Mutations in a minibinder against a Rikenella lipocalin family protein

The binder covers a mostly β-stranded surface of a lipocalin family protein from uncultured Rikenella sp., where aromatic and aliphatic side chains lie among many acidic ones. All structures and binding outcomes described here are computational predictions, and none comes from an assay.

Target sequence: MTWEVYKTYYADEEGSEWDDEYGVAAGCQSFLIITANGTGAMEDIDEGNKHTTSFTYEIESGYVTITDSYGDTERWTVKSLTDKGLVLESICGNETLAIYYKRIK

Starting binder sequence: GSTEAVKFRLEIDGKTYIVHAMLQRQRNPDEVYYRVTWPLKPDPDDPDATGSFVARLVVVIDPDELDDEEEILMEKLRAKVKEKAKKLLELQ

Predicted starting complex, target first:
């Protein structure tokens, strides 16, 4: 399955919120590629340059844990998962990031 | 990978903004990648600054620069954010 970022949400510790549909017009496209065998990749196209990183993942009761090629892990909350949409959320200190994906394959 | 938040001030065309960048770090043998989500808001102390949005970008750091990674990251990040923010602010 391939997912494309179409929106990000950010909230800071002061209660400010940003909700932006950031897509192809800004010159940065971001993709999440997931395979059934527990592997995946993140791909970003920024100013025409493509950057890809590979990872393994594990799904557990409302969370996905992503492990990079150096063994570093990061856990994301699955806020929503449908046939066409995926929302992942991370909280870092008092700040919140949510990434909104649409399915493209 | 790991995620870190940083905050910095940015000046564009004589106006001051605050950036709250969330940095998603990932390593491979040849490079360190940062996927950056960066909200931008006017500095509340600058009454002439307007505009607010969130955007994304990538910063890449070569292995040859790893001893100075934090300094090199911040230089590249601020420069790349400034360039993109100027374009986005012109779109309103």
């Amino acid at each position: 399955m391939t997912w494309e970022v179409y929106k990000t949400y950010y909230a800071d510790e002061e209660g400010s919120e940003w909700d932006d549909e950031y897509g192809v017009a800004a010159g940065c496209q971001s993709f999440l590629i997931i395979t059934a065998n527990g592997t995946g990749a993140m791909e970003d196209i920024d100013e025409g340059n493509k950057h890809t990183t590979s990872f393994t993942y594990e799904i557990e009761s409302g969370y996905v844990t992503i492990t990079d090629s150096y063994g570093d892990t990061e856990r994301w909350t699955v806020k929503s998962l449908t046939d066409k949409g995926l929302v992942l959320e991370s909280i870092c200190g008092n700040e919140t990031l949510a990434i909104y994906y649409k399915r493209i394959k | 990978g790991s995620t870190e938040a940083v905050k910095f001030r940015l000046e564009i065309d004589g106006k001051t903004y605050i950036v709250h960048a969330m940095l998603q770090r990932q390593r491979n043998p040849d490079e360190v990648y940062y996927r950056v989500t960066w909200p931008l808001k006017p500095d509340p102390d600058d009454p002439d600054a307007t505009g607010s949005f969130v955007a994304r970008l990538v910063v890449v750091i070569d292995p040859d620069e790893l001893d100075d990674e934090e300094e090199i990251l911040m230089e590249k990040l601020r420069a790349k954010v400034k360039e993109k923010a100027k374009k986005l602010l012109e779109l309103q």

The 92-residue binder presents four strands and a helix. Each variant is made from, and compared with, the best design so far, called the parent sequence. Target residues are labelled as such; all others are the binder's.

Variant 1. The affinity of E4N/R35F/E83F/K84L is estimated to be far below the parent's. No reliable pose emerges. In the parent, R35 on strand 3 and K84 on the helix form salt bridges with target D44 and D46, respectively. Hydrophobic replacements cannot pair with these carboxylates, a plausible cost, although no mutation is tested alone.

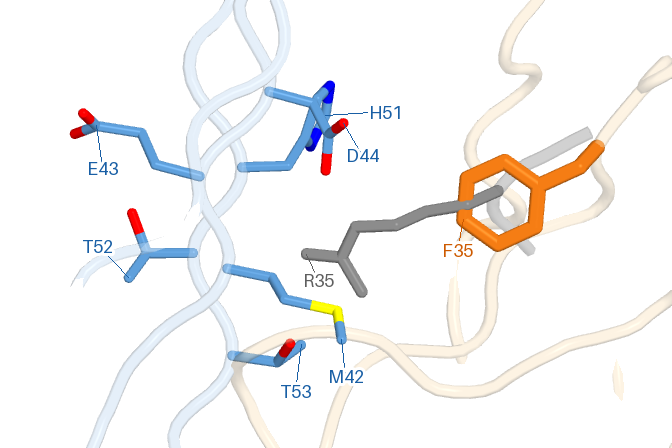
R35F overlaid on the parent's pose near target M42, D44 and T53, with the old side chain gray, the new one orange and target residues blue. The close-ups each come from a single predicted structure, whose polar contacts are dashed; the discussion ignores those that don't recur across predictions.

Variant 2. G1Y/Q26N/R27W/V60N is predicted to bind much worse. Its placement is uncertain. The parent hydrogen-bonds through the G1 backbone to target D68 and D72, and through Q26 on strand 2 to target T53, while R27 and V60 rest against target Y70 and H51. Any of these contacts could be disturbed.

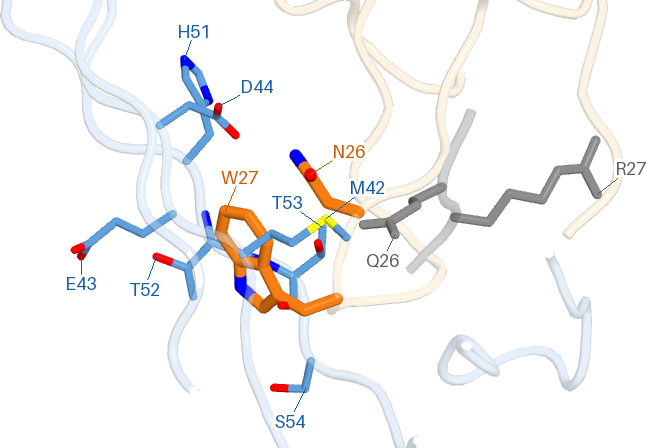
R27W and Q26N overlaid on the parent's pose near target M42, D44 and T53.

Variant 3. Predicted affinity for A55Y is compromised. On strand 4, alanine has no persistent contact, whereas tyrosine reaches target A26 and C28, and neighbouring V54 gains a backbone hydrogen bond to target D20. These additions do not explain the decline.

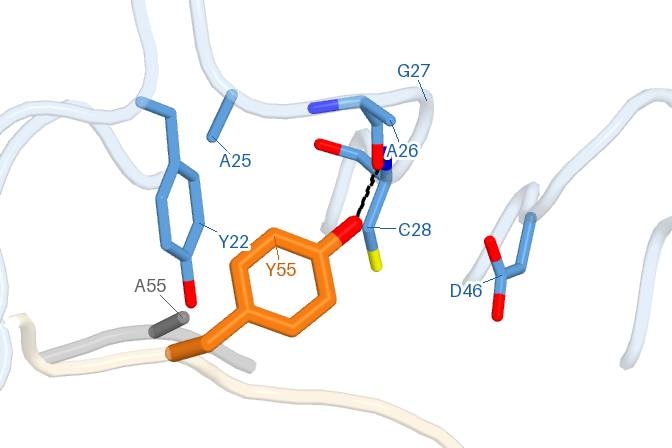
A55Y near target Y22, A26 and C28.

Variant 4. With Q24D/S52M/L88W installed, the binder is expected to prove far inferior. It finds no dependable pose. In the parent, Q24 lies against target W76 and helix residue L88 against target Y22. Added negative charge near an acidic surface, or added bulk, may be responsible.

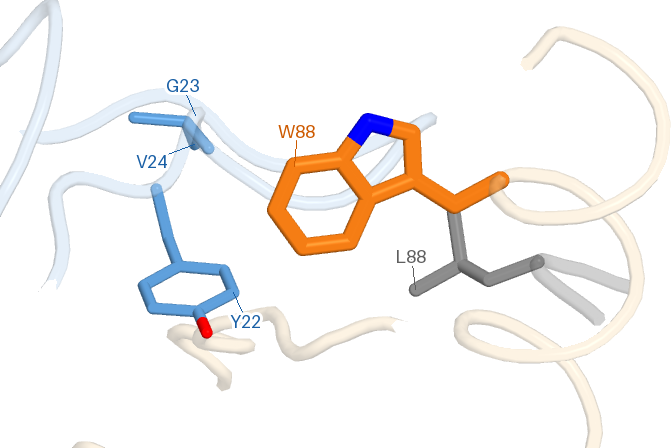
L88W near target Y22, G23 and V24.

Variant 5. R25N/Q26N/R27W/P29M, set against the parent, is a much weaker binder in the prediction. The pose is again unresolved. Two arginines leave strand 2 near target D68 and Y70, and the side chain bonding to target T53 is shortened. Q26N/R27W is shared with variant 2, making that pair suspect without proving it responsible.

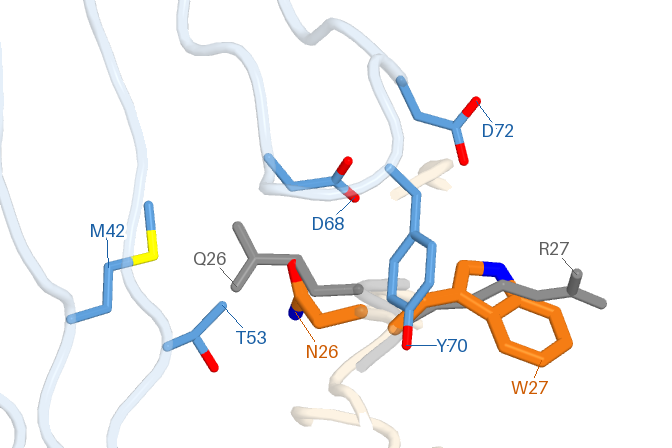
R27W and Q26N near target T53, D68 and Y70.

Variant 6. The complex bearing P39K is predicted to be much tighter than the parent's. Proline on strand 3 contacts target Y10 and W18. Lysine keeps target Y10, meets target E17, forms a salt bridge with target D12 and hydrogen-bonds to the target G15 backbone. Nearby, K7, H20 and A21 gain polar contacts. The charge suits this acidic patch, but removing a proline from a strand may matter as much or more. P39K is carried forward.

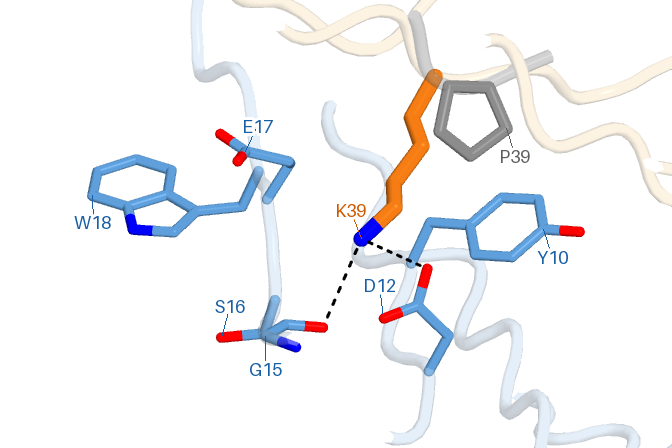
P39K near target Y10, D12, G15 and W18.

Variant 7. The affinity of F53L is estimated to be far lower than the parent's. Neither side chain at this strand 4 position steadily touches the target. Elsewhere, N28 and Y33 lose hydrogen bonds to target Y70 and T53, suggesting an indirect effect in this sequence.

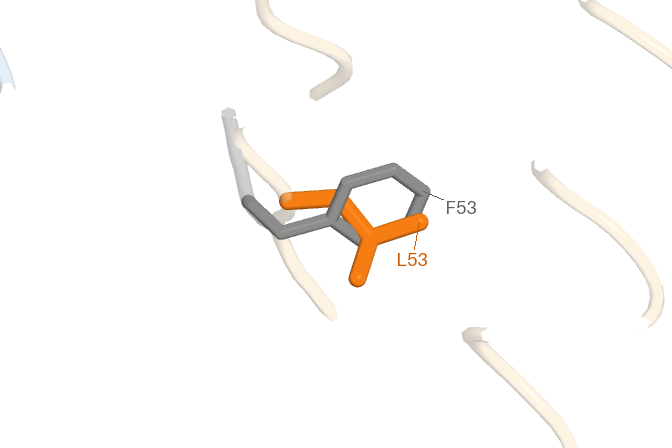
F53L, with the parent overlaid on the variant's pose and no target residue close enough to draw.

Variant 8. T3L/R27F/K39L is predicted to bind about as well as the parent. L3 contacts target W76 instead of C92. F27 and L39 remain against target Y70 and Y10 but give up salt bridges to target D72 and D12. Neither charge therefore appears essential, unless new packing compensates. The parent is retained.

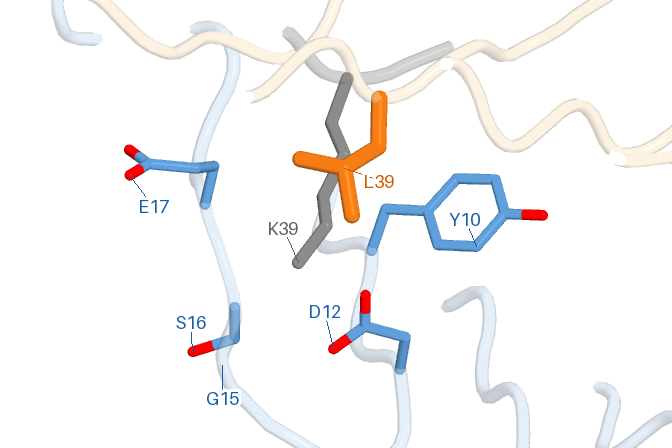
K39L near target Y10, D12 and E17.

Variant 9. Predicted affinity for E4R/Q24N/K39V/V54L is improved. V39 trades the salt bridge to target D12 for contact with target W18 and Y22, keeping Y10. L54 moves from target Y10, E17 and W18 to T8 and Y22. N24 stays on target W76, and R4 only grazes the target. Valine favors strands and suits aromatic neighbours, but its contribution is not isolated. All four mutations are carried forward.

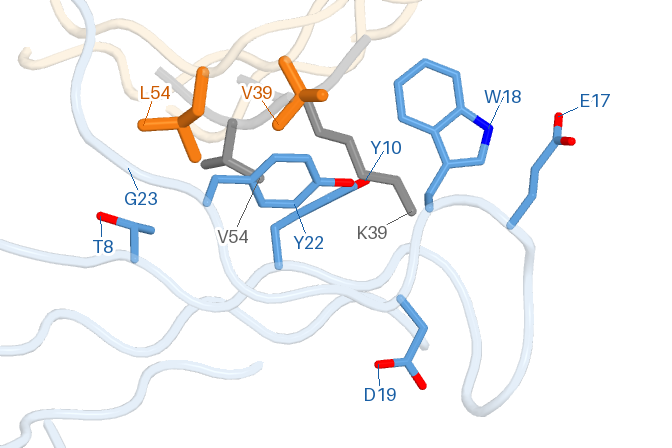
V54L and K39V near target T8, Y10, W18 and Y22.

Variant 10. With I18K/M22K/L57E/K87P installed, the binder is expected to prove markedly inferior. On strand 2, K18 loses the contact with target W18, and K22 loses target L97 while keeping Y10 and E95. Reduced hydrophobic packing may contribute, as may E57 near target D46 or a proline within the helix.

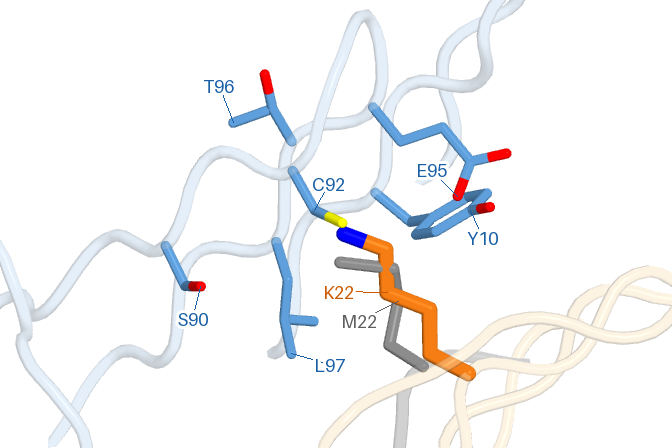
M22K near target Y10, E95 and L97.

Variant 11. T3R/R35S/V58Y, set against the parent, is a far weaker binder in the model. R3 preserves the hydrogen bond to target S90, but S35 loses the salt bridge to target D44 and the contacts with target M42 and T53. Y58 keeps target H51 and loses D44. Together with variant 1, this suggests a need for arginine's reach and charge at 35, though neither variant isolates it.

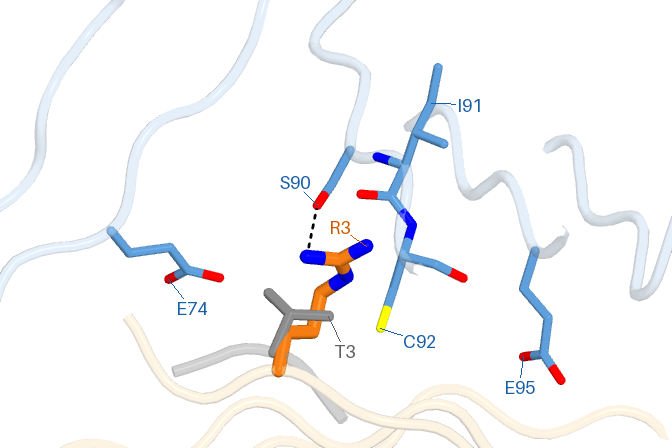
T3R near target E74, S90 and C92.

Variant 12. The complex bearing N28G is predicted to be much looser than the parent's. Asparagine on strand 2 hydrogen-bonds to the backbone of target T52 and S54 and lies against target T53. Glycine loses these contacts, and M22 leaves target Y10 and E95. The missing side chain and greater flexibility may unsettle the whole strand.

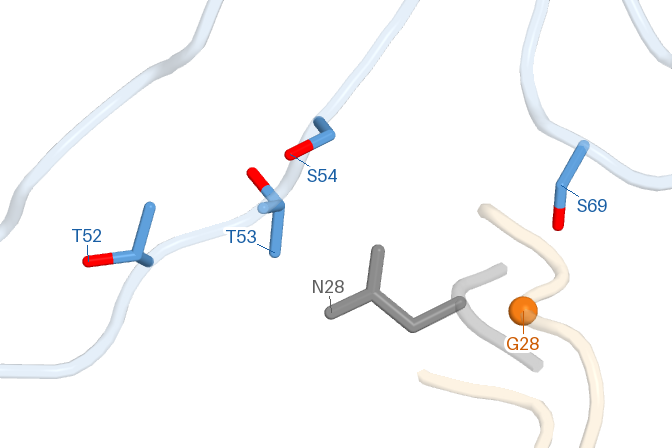
N28G near target T52, T53, S54 and S69.

Variant 13. The affinity of E70F is estimated to be far below the parent's. This helix position has no persistent target contact with either residue. N24 leaves target W76 and T3 gains target C92, but these shifts hardly account for so large a decline.

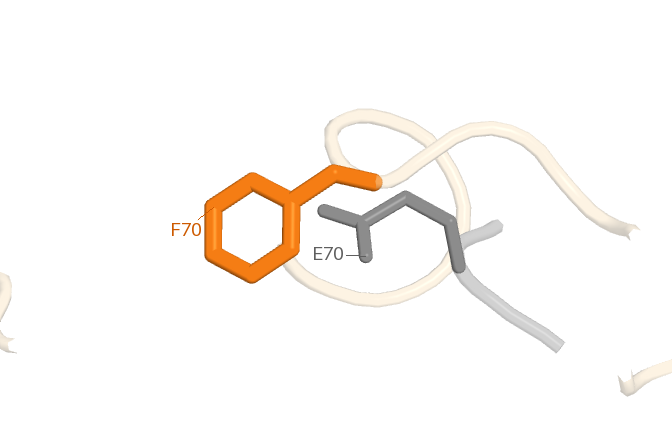
E70F, with no target residue close enough to draw.

Variant 14. H20L is predicted to bind worse than the parent. Leucine preserves the packing of this strand 2 position against target Y10 and W18, but loses histidine's hydrogen bond to target Y10 and contact with target D12. The site appears to favor a side chain that can both pack and donate a hydrogen bond.

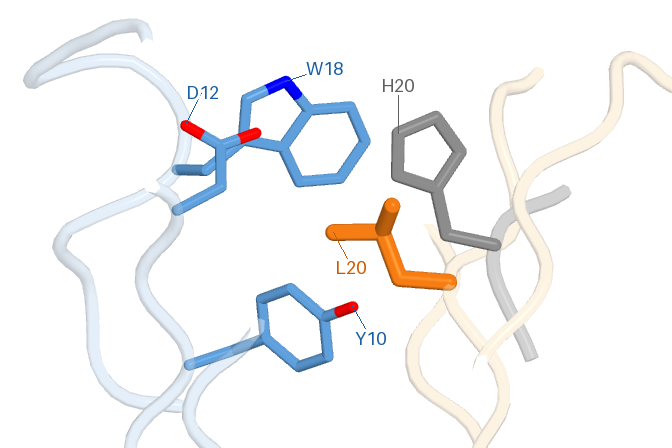
H20L near target Y10, D12 and W18.

Variant 15. Predicted affinity for Q26E is severely compromised. Glutamine lies against target T53 and hydrogen-bonds to it. Glutamate does neither and sits near target E74, while H20 and M22 also lose contacts. Because the two side chains are similar in size, charge repulsion and the lost hydrogen-bond donor are the likely causes.

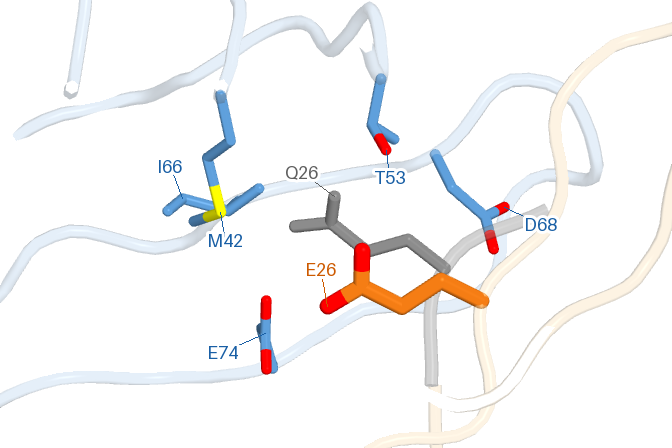
Q26E near target T53, D68 and E74.

Variant 16. With F53L/V58Q/E75A installed, the binder is expected to prove superior. L53 gains a backbone hydrogen bond to target W18. Q58, on strand 4, keeps target D44 and exchanges target H51 for D46, so a neutral amide lies beside two carboxylates. A75 makes no steady contact, while K7 regains a salt bridge to target E14. F53L alone was strongly unfavorable in variant 7, so either its effect depends on context or the other mutations outweigh it. All three are carried forward.

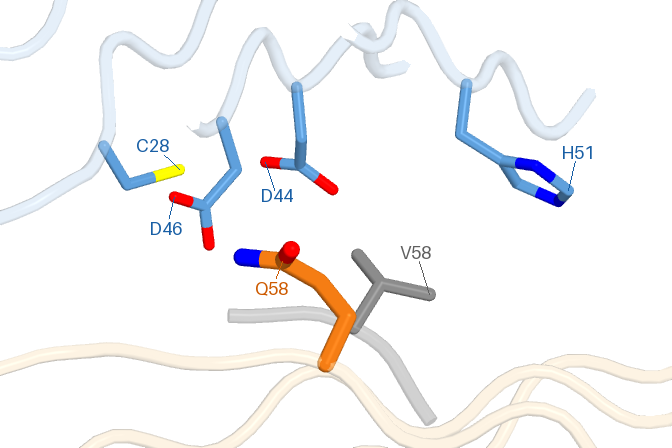
V58Q near target D44, D46 and H51.

Variant 17. H20D/R56S/L88Q, set against the parent, is a weaker binder in the prediction. D20 loses the hydrogen bond to target E95 and puts negative charge near target D12 and E95. S56 loses arginine's contacts with target V5, C28 and S30, and Q88 only brushes target A26. Repulsion and lost contacts may both contribute.

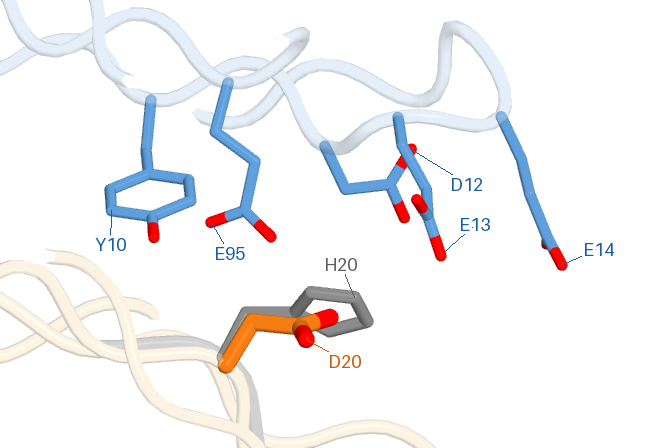
H20D near target Y10, D12 and E95.

The best design overall is variant 16, predicted to bind far better than the starting binder, with a confidently modelled interface. It carries E4R/Q24N/P39V/F53L/V54L/V58Q/E75A.

Final binder sequence: GSTRAVKFRLEIDGKTYIVHAMLNRQRNPDEVYYRVTWVLKPDPDDPDATGSLLARLQVVIDPDELDDEEEILMAKLRAKVKEKAKKLLELQ

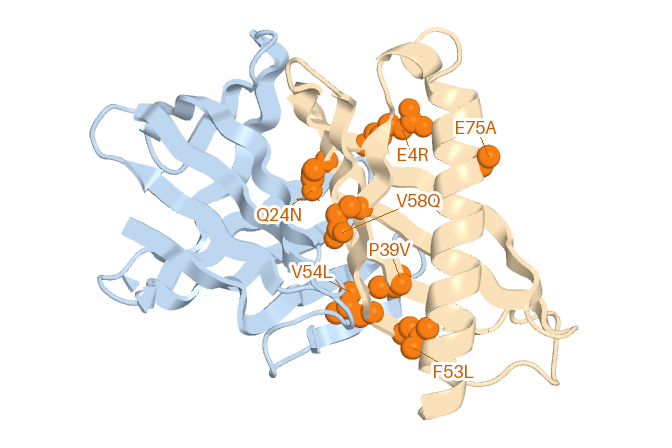
The final complex, with the target pale blue, the binder pale orange and side chains that differ from the start shown as orange spheres.

The predictions favor a binder that covers this target's hydrophobic residues and meets the surrounding acids with basic or neutral polar groups. Single mutations support histidine at 20 beside target Y10 and D12, glutamine at 26 against target T53, and asparagine rather than glycine at 28. At 39, near target Y10 and W18, lysine is favored over proline, and valine serves in the best design.

Combined mutations suggest, less firmly, arginine at 35 for target D44, methionine at 22 for target L97, leucine at 54 for target T8 and W18, arginine at 56 for target C28 and S30, and glutamine at 58 beside target D44 and D46. In the final model, K7, R25, K41 and K84 add further salt bridges.

The predictions disfavor acidic side chains at 20 and 26, shortening R35, and aromatic replacements at 55 and 70. They also caution against assuming that an added contact helps, or that a position away from the interface is free to change.